Q: The target is a helix-turn-helix transcriptional regulator from Bilophila, possibly only one domain of it: MNTLVLLINQMGLTPAEAARRTGIAYATVWRHCNGTRAISAEDAVRYERGLGISRHLLRPDLWATPVSSVNAGGHS
The binder is an 81-residue minibinder, and its starting sequence is: SEIEEELNEVMREILEALEQGLSEEEMKEVVKKILESHGLGDAIDEVDELLRKLYKGEISVDEFIDELQRIVKEAAERKRQ
Where do the two meet?

A: Mostly on a helical stretch of the target holding Tyr26, Ala27, Thr28, Trp30 and Arg31, with Ala16 on another helix and Ala25, Thr36 and Arg37 in loops. Two binder helices cover it. From helix 1, Asn8, Arg12 and Leu15 reach Tyr26, while Leu15 and Glu19 meet Trp30. From helix 4, Val61 and Ile65 pack against Trp30, Asp62 and Asp66 pair with Arg31, and Gln69 rests on Ala27. Every structure and every binding effect here is computed, not measured.

Q: Step 1 is L7E/L18Y, two replacements on helix 1. What did the leucines do?

A: Neither binder leucine has a steady contact with the target. With both replacements in place, computed binding goes up, and the pair is carried forward. Glu7 still touches nothing, but Tyr18 now packs on the target's Trp30. One aromatic ring against another is a plausible source of the gain, though the two replacements were not separated.

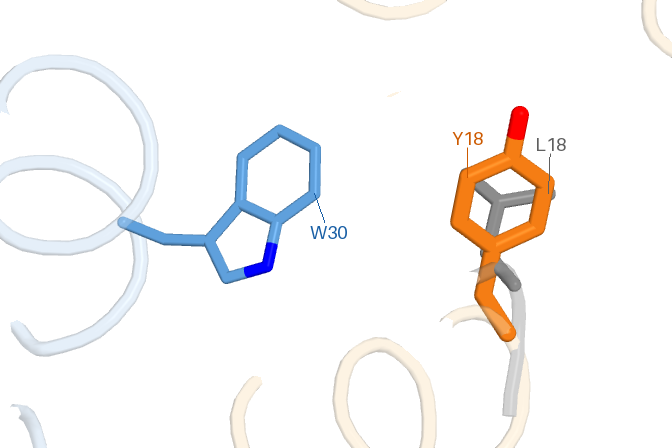
A close-up shows L18Y beside the target's Trp30, with the old side chain in gray, the new one in orange and the target in blue. In every panel, a dashed line is a polar contact in that particular model; the description keeps to bonds found in a majority of the models.

Q: Step 2 is R12I/V61W, one replacement on each binding helix. What is at stake?

A: The binder's Arg12 lies against Tyr26, and its Val61 against Trp30. Computed binding goes down sharply, so the step 1 design stays the best design so far. The model no longer places this variant on the site with any confidence, so there are no new contacts to read. Isoleucine gives up arginine's length and charge, and tryptophan is far bulkier than valine; either could be to blame.

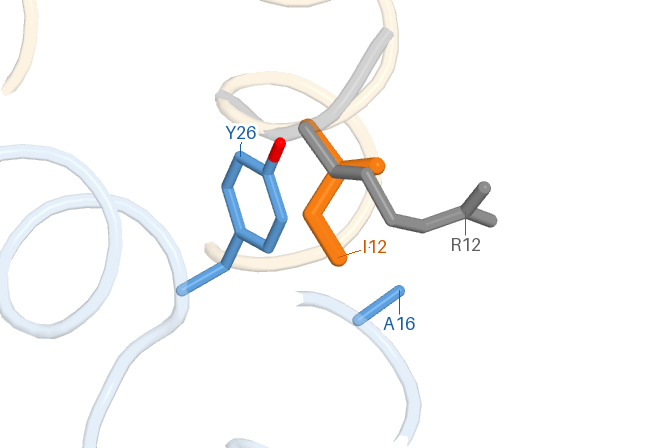
R12I is laid onto the earlier design's pose, near the target's Ala16 and Tyr26.

Q: Step 3 makes M11G/Q69R on the best design so far. What do those residues touch?

A: Met11, on helix 1, only grazes Tyr26 and Ala27, while Gln69, on helix 4, packs on Ala27. This pair takes computed binding far down and is dropped, with no dependable placement left. Glycine has no side chain to offer, and Arg69 brings positive charge close to the target's own Arg31, so both changes are suspects.

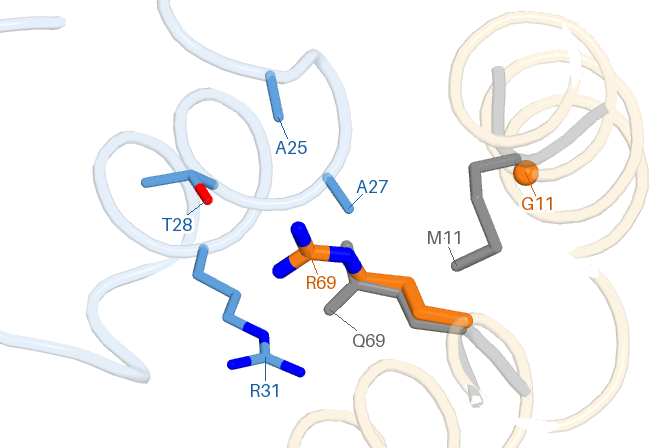
Q69R and M11G are laid onto the earlier design's pose, with the target's Ala25, Ala27, Thr28 and Arg31.

Q: Step 4 is Y18Q/D66E. What are the old contacts?

A: Tyr18 packs on the target's Trp30, and Asp66, on helix 4, forms a salt bridge with Arg31. The outcome is a steep fall: computed binding goes well down, the interface is no longer predicted reliably, and the best design so far is unchanged. Glutamine lacks the aromatic ring. Glutamate keeps the negative charge but is longer, so its fit may differ. This step cannot say which matters.

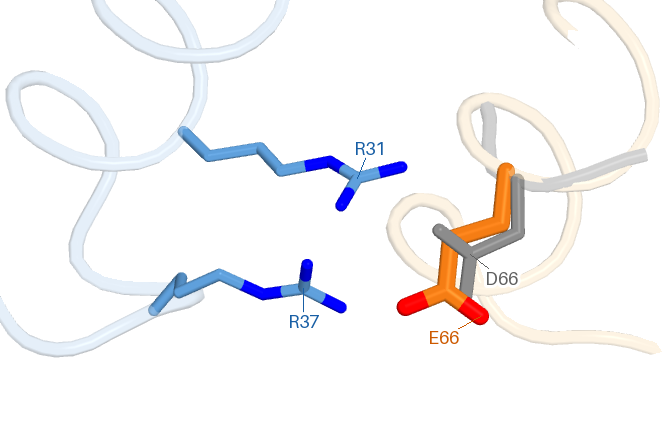
D66E is laid onto the earlier design's pose, facing the target's Arg31 and Arg37.

Q: Step 5 changes one residue, D66W. What does that test?

A: It removes the acid that pairs with the target's Arg31 and puts a large aromatic ring in its place. Computed binding goes down by a wide margin, and the earlier design is kept. The binder loses its confident position. Here a single replacement is responsible, and the likely reason is the loss of a negative charge opposite arginine, perhaps with added bulk.

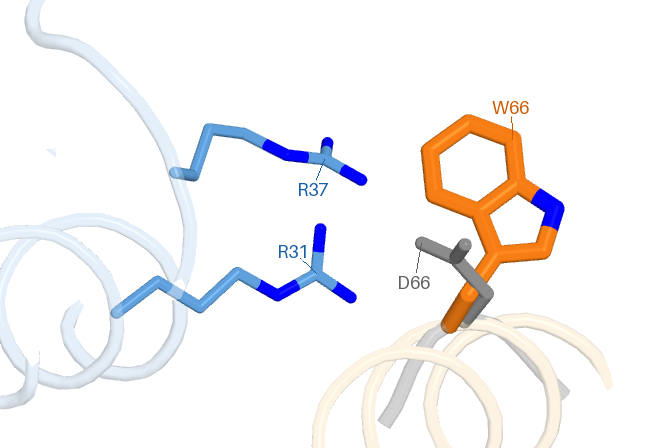
D66W is laid onto the earlier design's pose, near the target's Arg31 and Arg37.

Q: Step 6 is V47A/V61L on the best design so far. Where do these sit?

A: Val47 is on helix 3, away from the target; Val61 is on helix 4, packed on Trp30. Computed binding goes up, and both replacements are kept. Leu61 still packs on Trp30, Gln69 gains a hydrogen bond to Arg31, and Asp62 loses one to Thr36. Leucine's larger nonpolar side chain may cover the tryptophan better, but the share due to V47A is unknown.

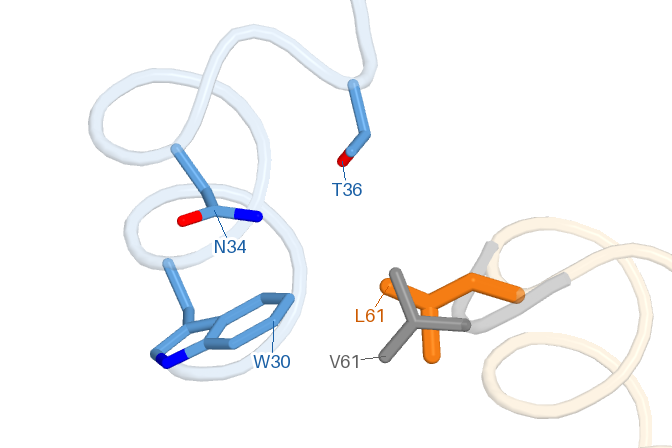
A close-up shows V61L with the target's Trp30, Asn34 and Thr36.

Q: Step 7 is N8K/L61K, a lysine on each binding helix. What do they replace?

A: Asn8's side chain hydrogen-bonds to the backbone of Tyr26 and packs on that residue; Leu61 packs on Trp30. With two lysines, computed binding goes far down, and the step 6 design remains the best so far. No trustworthy interface is predicted. Lysine at 61 trades a nonpolar contact for positive charge in a region that already holds Arg31 and Arg37, a probable handicap, though N8K may contribute too.

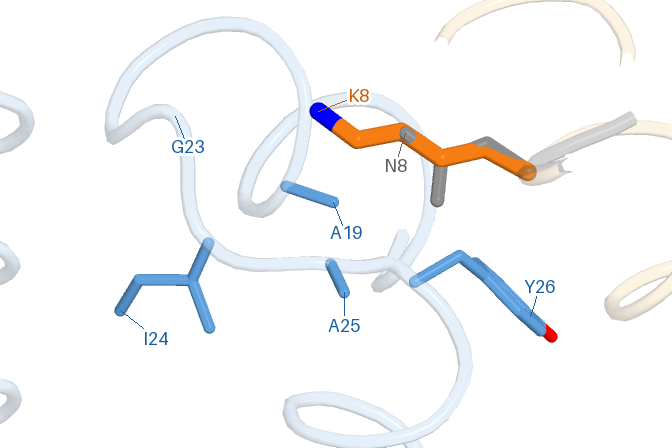
N8K is laid onto the earlier design's pose, near the target's Ala19, Gly23, Ile24, Ala25 and Tyr26.

Q: Step 8 is L15K/D62H. What did the originals contribute?

A: Leu15 packs on Tyr26, Ala27 and Trp30, at the middle of helix 1's contact. Asp62 makes a hydrogen bond from its backbone to Arg31, and its side chain forms salt bridges with Arg31 and Arg37. The change costs a great deal of computed binding, which goes down until the pose is no longer reliable; the pair is set aside. A charge replaces a nonpolar side chain, and an acid facing two arginines is gone. Either loss could weigh heavily.

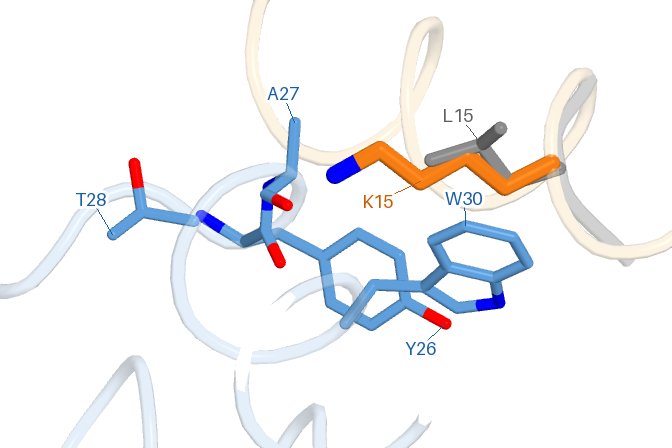
L15K is laid onto the earlier design's pose, among the target's Tyr26, Ala27, Thr28 and Trp30.

Q: Step 9 returns to those two positions with L15I/D62E. How do these differ?

A: They are milder: isoleucine is as nonpolar as leucine, and glutamate as acidic as aspartate. The contacts at stake are the same. Even so, computed binding goes down sharply, and the best design so far stands. The model gives no firm placement. Shape may matter here as well as chemistry, since isoleucine branches differently and glutamate is longer, but the two effects are not separated.

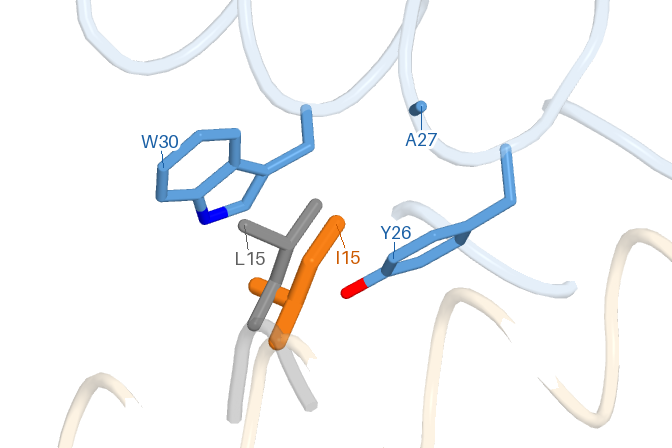
A close-up shows L15I with the target's Tyr26, Ala27 and Trp30.

Q: Step 10 is N8Q/E19D, both on helix 1. What do the old residues hold?

A: Asn8 hydrogen-bonds to the backbone of Tyr26 and packs on it. Glu19 hydrogen-bonds to Trp30 and packs there. Computed binding again goes far down, the predicted interface is lost, and neither replacement is kept. Glutamine is one carbon longer than asparagine, aspartate one carbon shorter than glutamate, so a mismatch in reach is a fair guess for one or both.

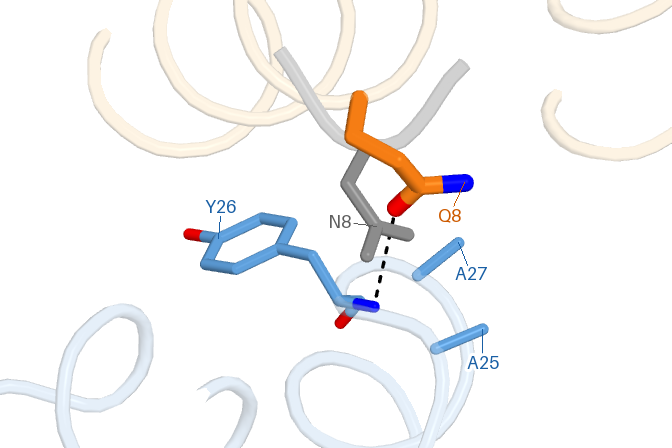
A close-up shows N8Q with the target's Ala25, Tyr26 and Ala27.

Q: Step 11 is M11R/I65Y on the best design so far. What lies beneath them?

A: Met11 makes only light contact with Tyr26 and Ala27; Ile65, on helix 4, packs on Trp30 and Arg31. The verdict is a large loss: computed binding goes down, without a settled pose, and the earlier design is retained. Tyrosine is much bigger than isoleucine and may not fit, while arginine swaps a nonpolar side chain for a charged one.

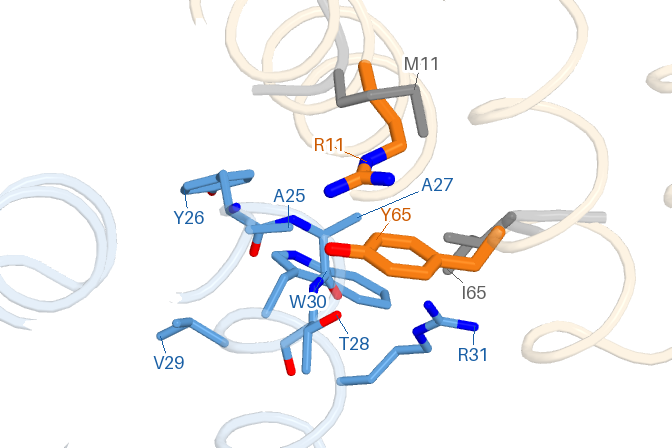
I65Y and M11R are laid onto the earlier design's pose, with the target's Ala25, Tyr26, Ala27, Thr28, Val29, Trp30 and Arg31.

Q: Step 12 has I65Y again, now as E16V/I65Y. What does Glu16 do?

A: Very little: it brushes Tyr26 from helix 1. Ile65 has the same packing on Trp30 and Arg31 as before. Computed binding goes steeply down, and the pair is rejected with no confident arrangement predicted. I65Y has now fallen with two different partners, which fits the idea that tyrosine is too large here, but it has not been tried alone.

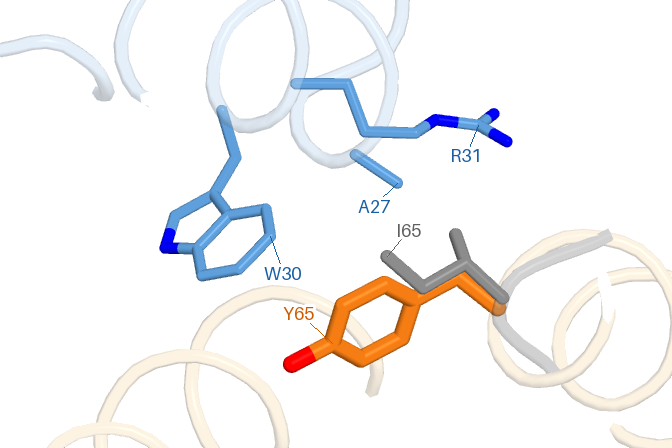
I65Y is laid onto the earlier design's pose, near the target's Ala27, Trp30 and Arg31.

Q: Step 13 is a single replacement, Q69M. What does Gln69 offer?

A: It packs on Ala27 and hydrogen-bonds to Arg31. After the replacement, computed binding goes up, and Met69 joins the best design so far. Methionine keeps the packing on Ala27 and gives up the hydrogen bond. The likely reading is that a flexible nonpolar side chain suits the alanine surface well enough to outweigh that polar contact.

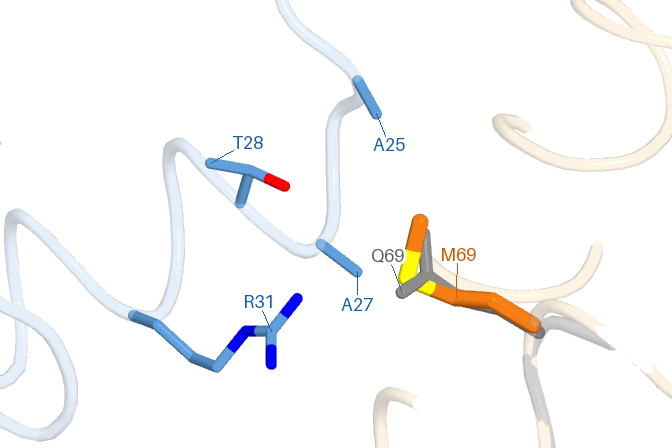
A close-up shows Q69M with the target's Ala25, Ala27, Thr28 and Arg31.

Q: Step 14 is I65V/K73R, both on helix 4. What are their roles?

A: Ile65 packs on Trp30 and Arg31, while Lys73 has no steady contact. Computed binding goes up with this pair, which is carried forward. Val65 now packs on Ala27 and Arg31, and Leu61 adds a contact with Thr36. Arg73 still touches nothing. The smaller valine may let the helix settle differently, though K73R's part is not isolated.

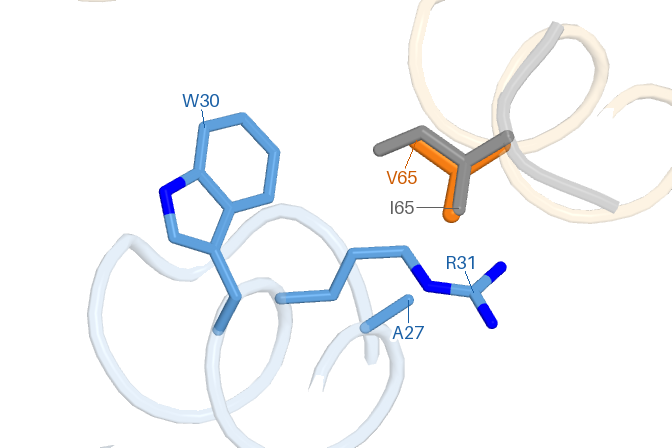
A close-up shows I65V with the target's Ala27, Trp30 and Arg31.

Q: Step 15 is R12N/E16D, two replacements on helix 1. What is there to lose?

A: Arg12 packs on Tyr26, which Glu16 only grazes. Computed binding goes down heavily, and the step 14 design remains the best so far, since the variant has no reliable pose. Asparagine is much shorter than arginine and uncharged, so it may cover the tyrosine poorly. Glu16's slight contact explains little.

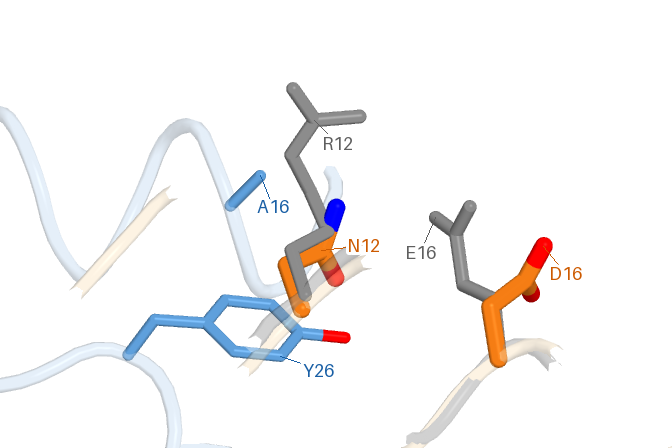
R12N and E16D are laid onto the earlier design's pose, near the target's Ala16 and Tyr26.

Q: Step 16 is L61Q/V65E, both on helix 4. What do they replace?

A: Two nonpolar contacts: Leu61 on Trp30 and Thr36, and Val65 on Ala27 and Arg31. Computed binding goes a long way down, the placement becomes uncertain, and both are discarded. Glutamate might seem suited to Arg31, yet its charge does not rescue the pair. Polar groups in a nonpolar patch are the probable problem.

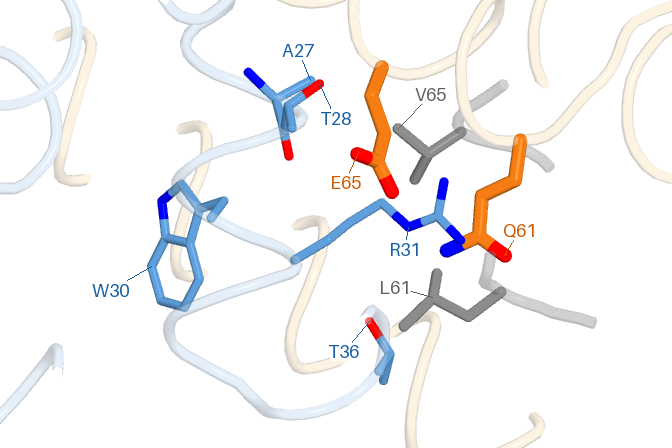
A close-up shows V65E and L61Q with the target's Ala27, Thr28, Trp30, Arg31 and Thr36.

Q: Step 17 is D66E by itself. What does Asp66 touch now?

A: In the best design so far it forms salt bridges with both Arg31 and Arg37. Computed binding goes down sharply, and aspartate stays. The model offers no confident interface for Glu66. With no partner to share the blame, the extra length of glutamate is the likely cause, because the charge is unchanged.

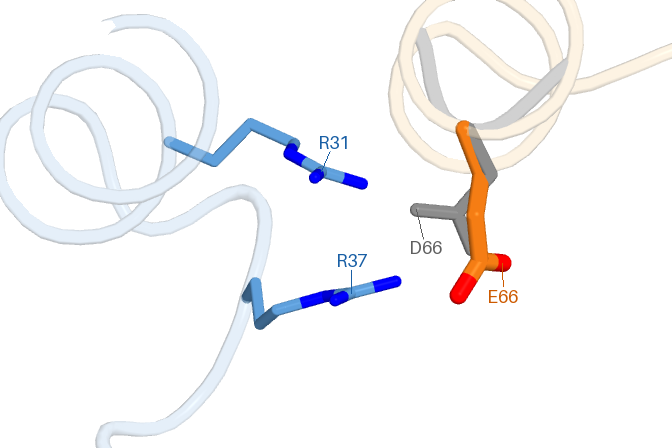
D66E is laid onto the earlier design's pose, facing the target's Arg31 and Arg37.

Q: Step 18 is R12Q/L15R. What do these helix 1 residues meet?

A: Arg12 packs on Tyr26, and Leu15 on Ala27 and Trp30. The pair sends computed binding far down, with no stable solution at the site, and is not kept. Arginine puts charge where leucine offered a nonpolar surface, a likely cost. Glutamine is shorter than arginine and uncharged, so R12Q may add to it.

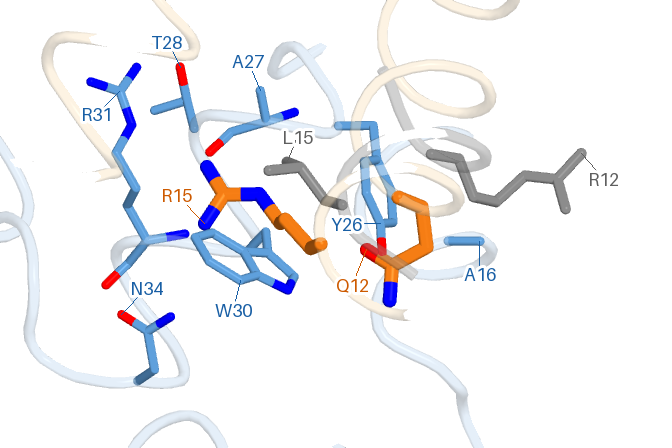
L15R and R12Q are laid onto the earlier design's pose, with the target's Ala16, Tyr26, Ala27, Thr28, Trp30, Arg31 and Asn34.

Q: Step 19 is L15I/M69Q. What do the originals touch?

A: Leu15 packs on Ala27 and Trp30, and Met69 on Ala27. Computed binding goes down by a large amount, so the best design so far is unchanged. This time contacts can be read. Ile15 packs on Tyr26, Ala27 and Trp30, but Gln69 only skims Ala25, Ala27 and Arg31. Met11 loses Ala27, Tyr18 loses Trp30, and Leu61 loses Thr36. Weaker nonpolar packing around the site fits the fall, though neither replacement can be singled out.

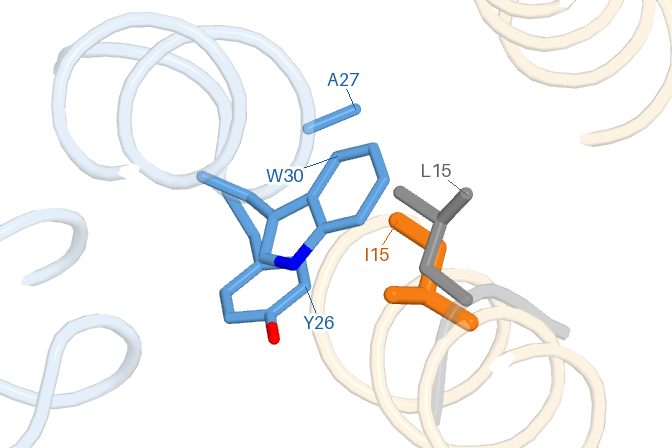
A close-up shows L15I with the target's Tyr26, Ala27 and Trp30.

Q: Which design comes out best overall?

A: The one from step 14, with computed binding far above the start. It combines L7E, L18Y, V47A, V61L, I65V, Q69M and K73R. Its sequence is: SEIEEEENEVMREILEAYEQGLSEEEMKEVVKKILESHGLGDAIDEADELLRKLYKGEISLDEFVDELMRIVREAAERKRQ

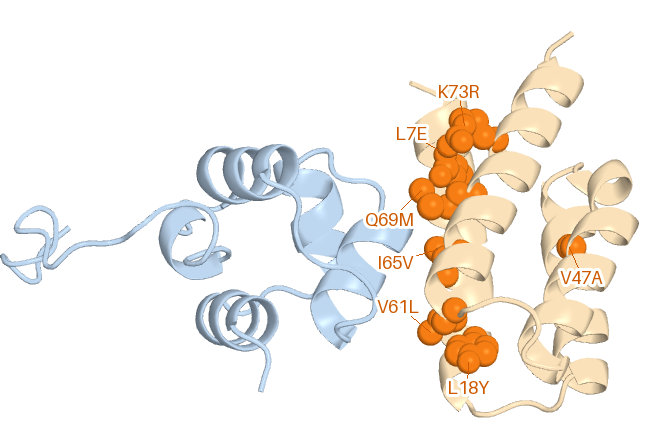
The whole final complex shows the target in pale blue and the binder in pale orange, with the side chains that differ from the start as orange spheres.

Q: What does this target want from a binder?

A: The predictions favor two helices that combine nonpolar packing with well-placed acids. The firmest lesson is at 66: aspartate facing Arg31 and Arg37. Glutamate and tryptophan each fail there alone, so both charge and size seem to count. Position 69 is also clear, since methionine over Ala27 beats glutamine in a single replacement.

The rest rests on paired replacements and is less certain. At 61, leucine against Trp30 is favored; pairs bringing in tryptophan, lysine or glutamine there all fall. At 65, a small nonpolar residue such as valine looks best, and pairs with tyrosine or glutamate do poorly. Leucine at 15 is worth keeping, as every pair that changes it, even to isoleucine, loses heavily. Tyrosine at 18 gives Trp30 an aromatic partner.

Asn8, Arg12, Glu19 and Asp62 are best left alone: each pair that alters one of them falls, including close substitutes at 8, 19 and 62. Met11 also seems better kept. Avoid adding positive charge beside Arg31 and Arg37, polar groups over Trp30 and Ala27, and the assumption that a similar residue will do the same job.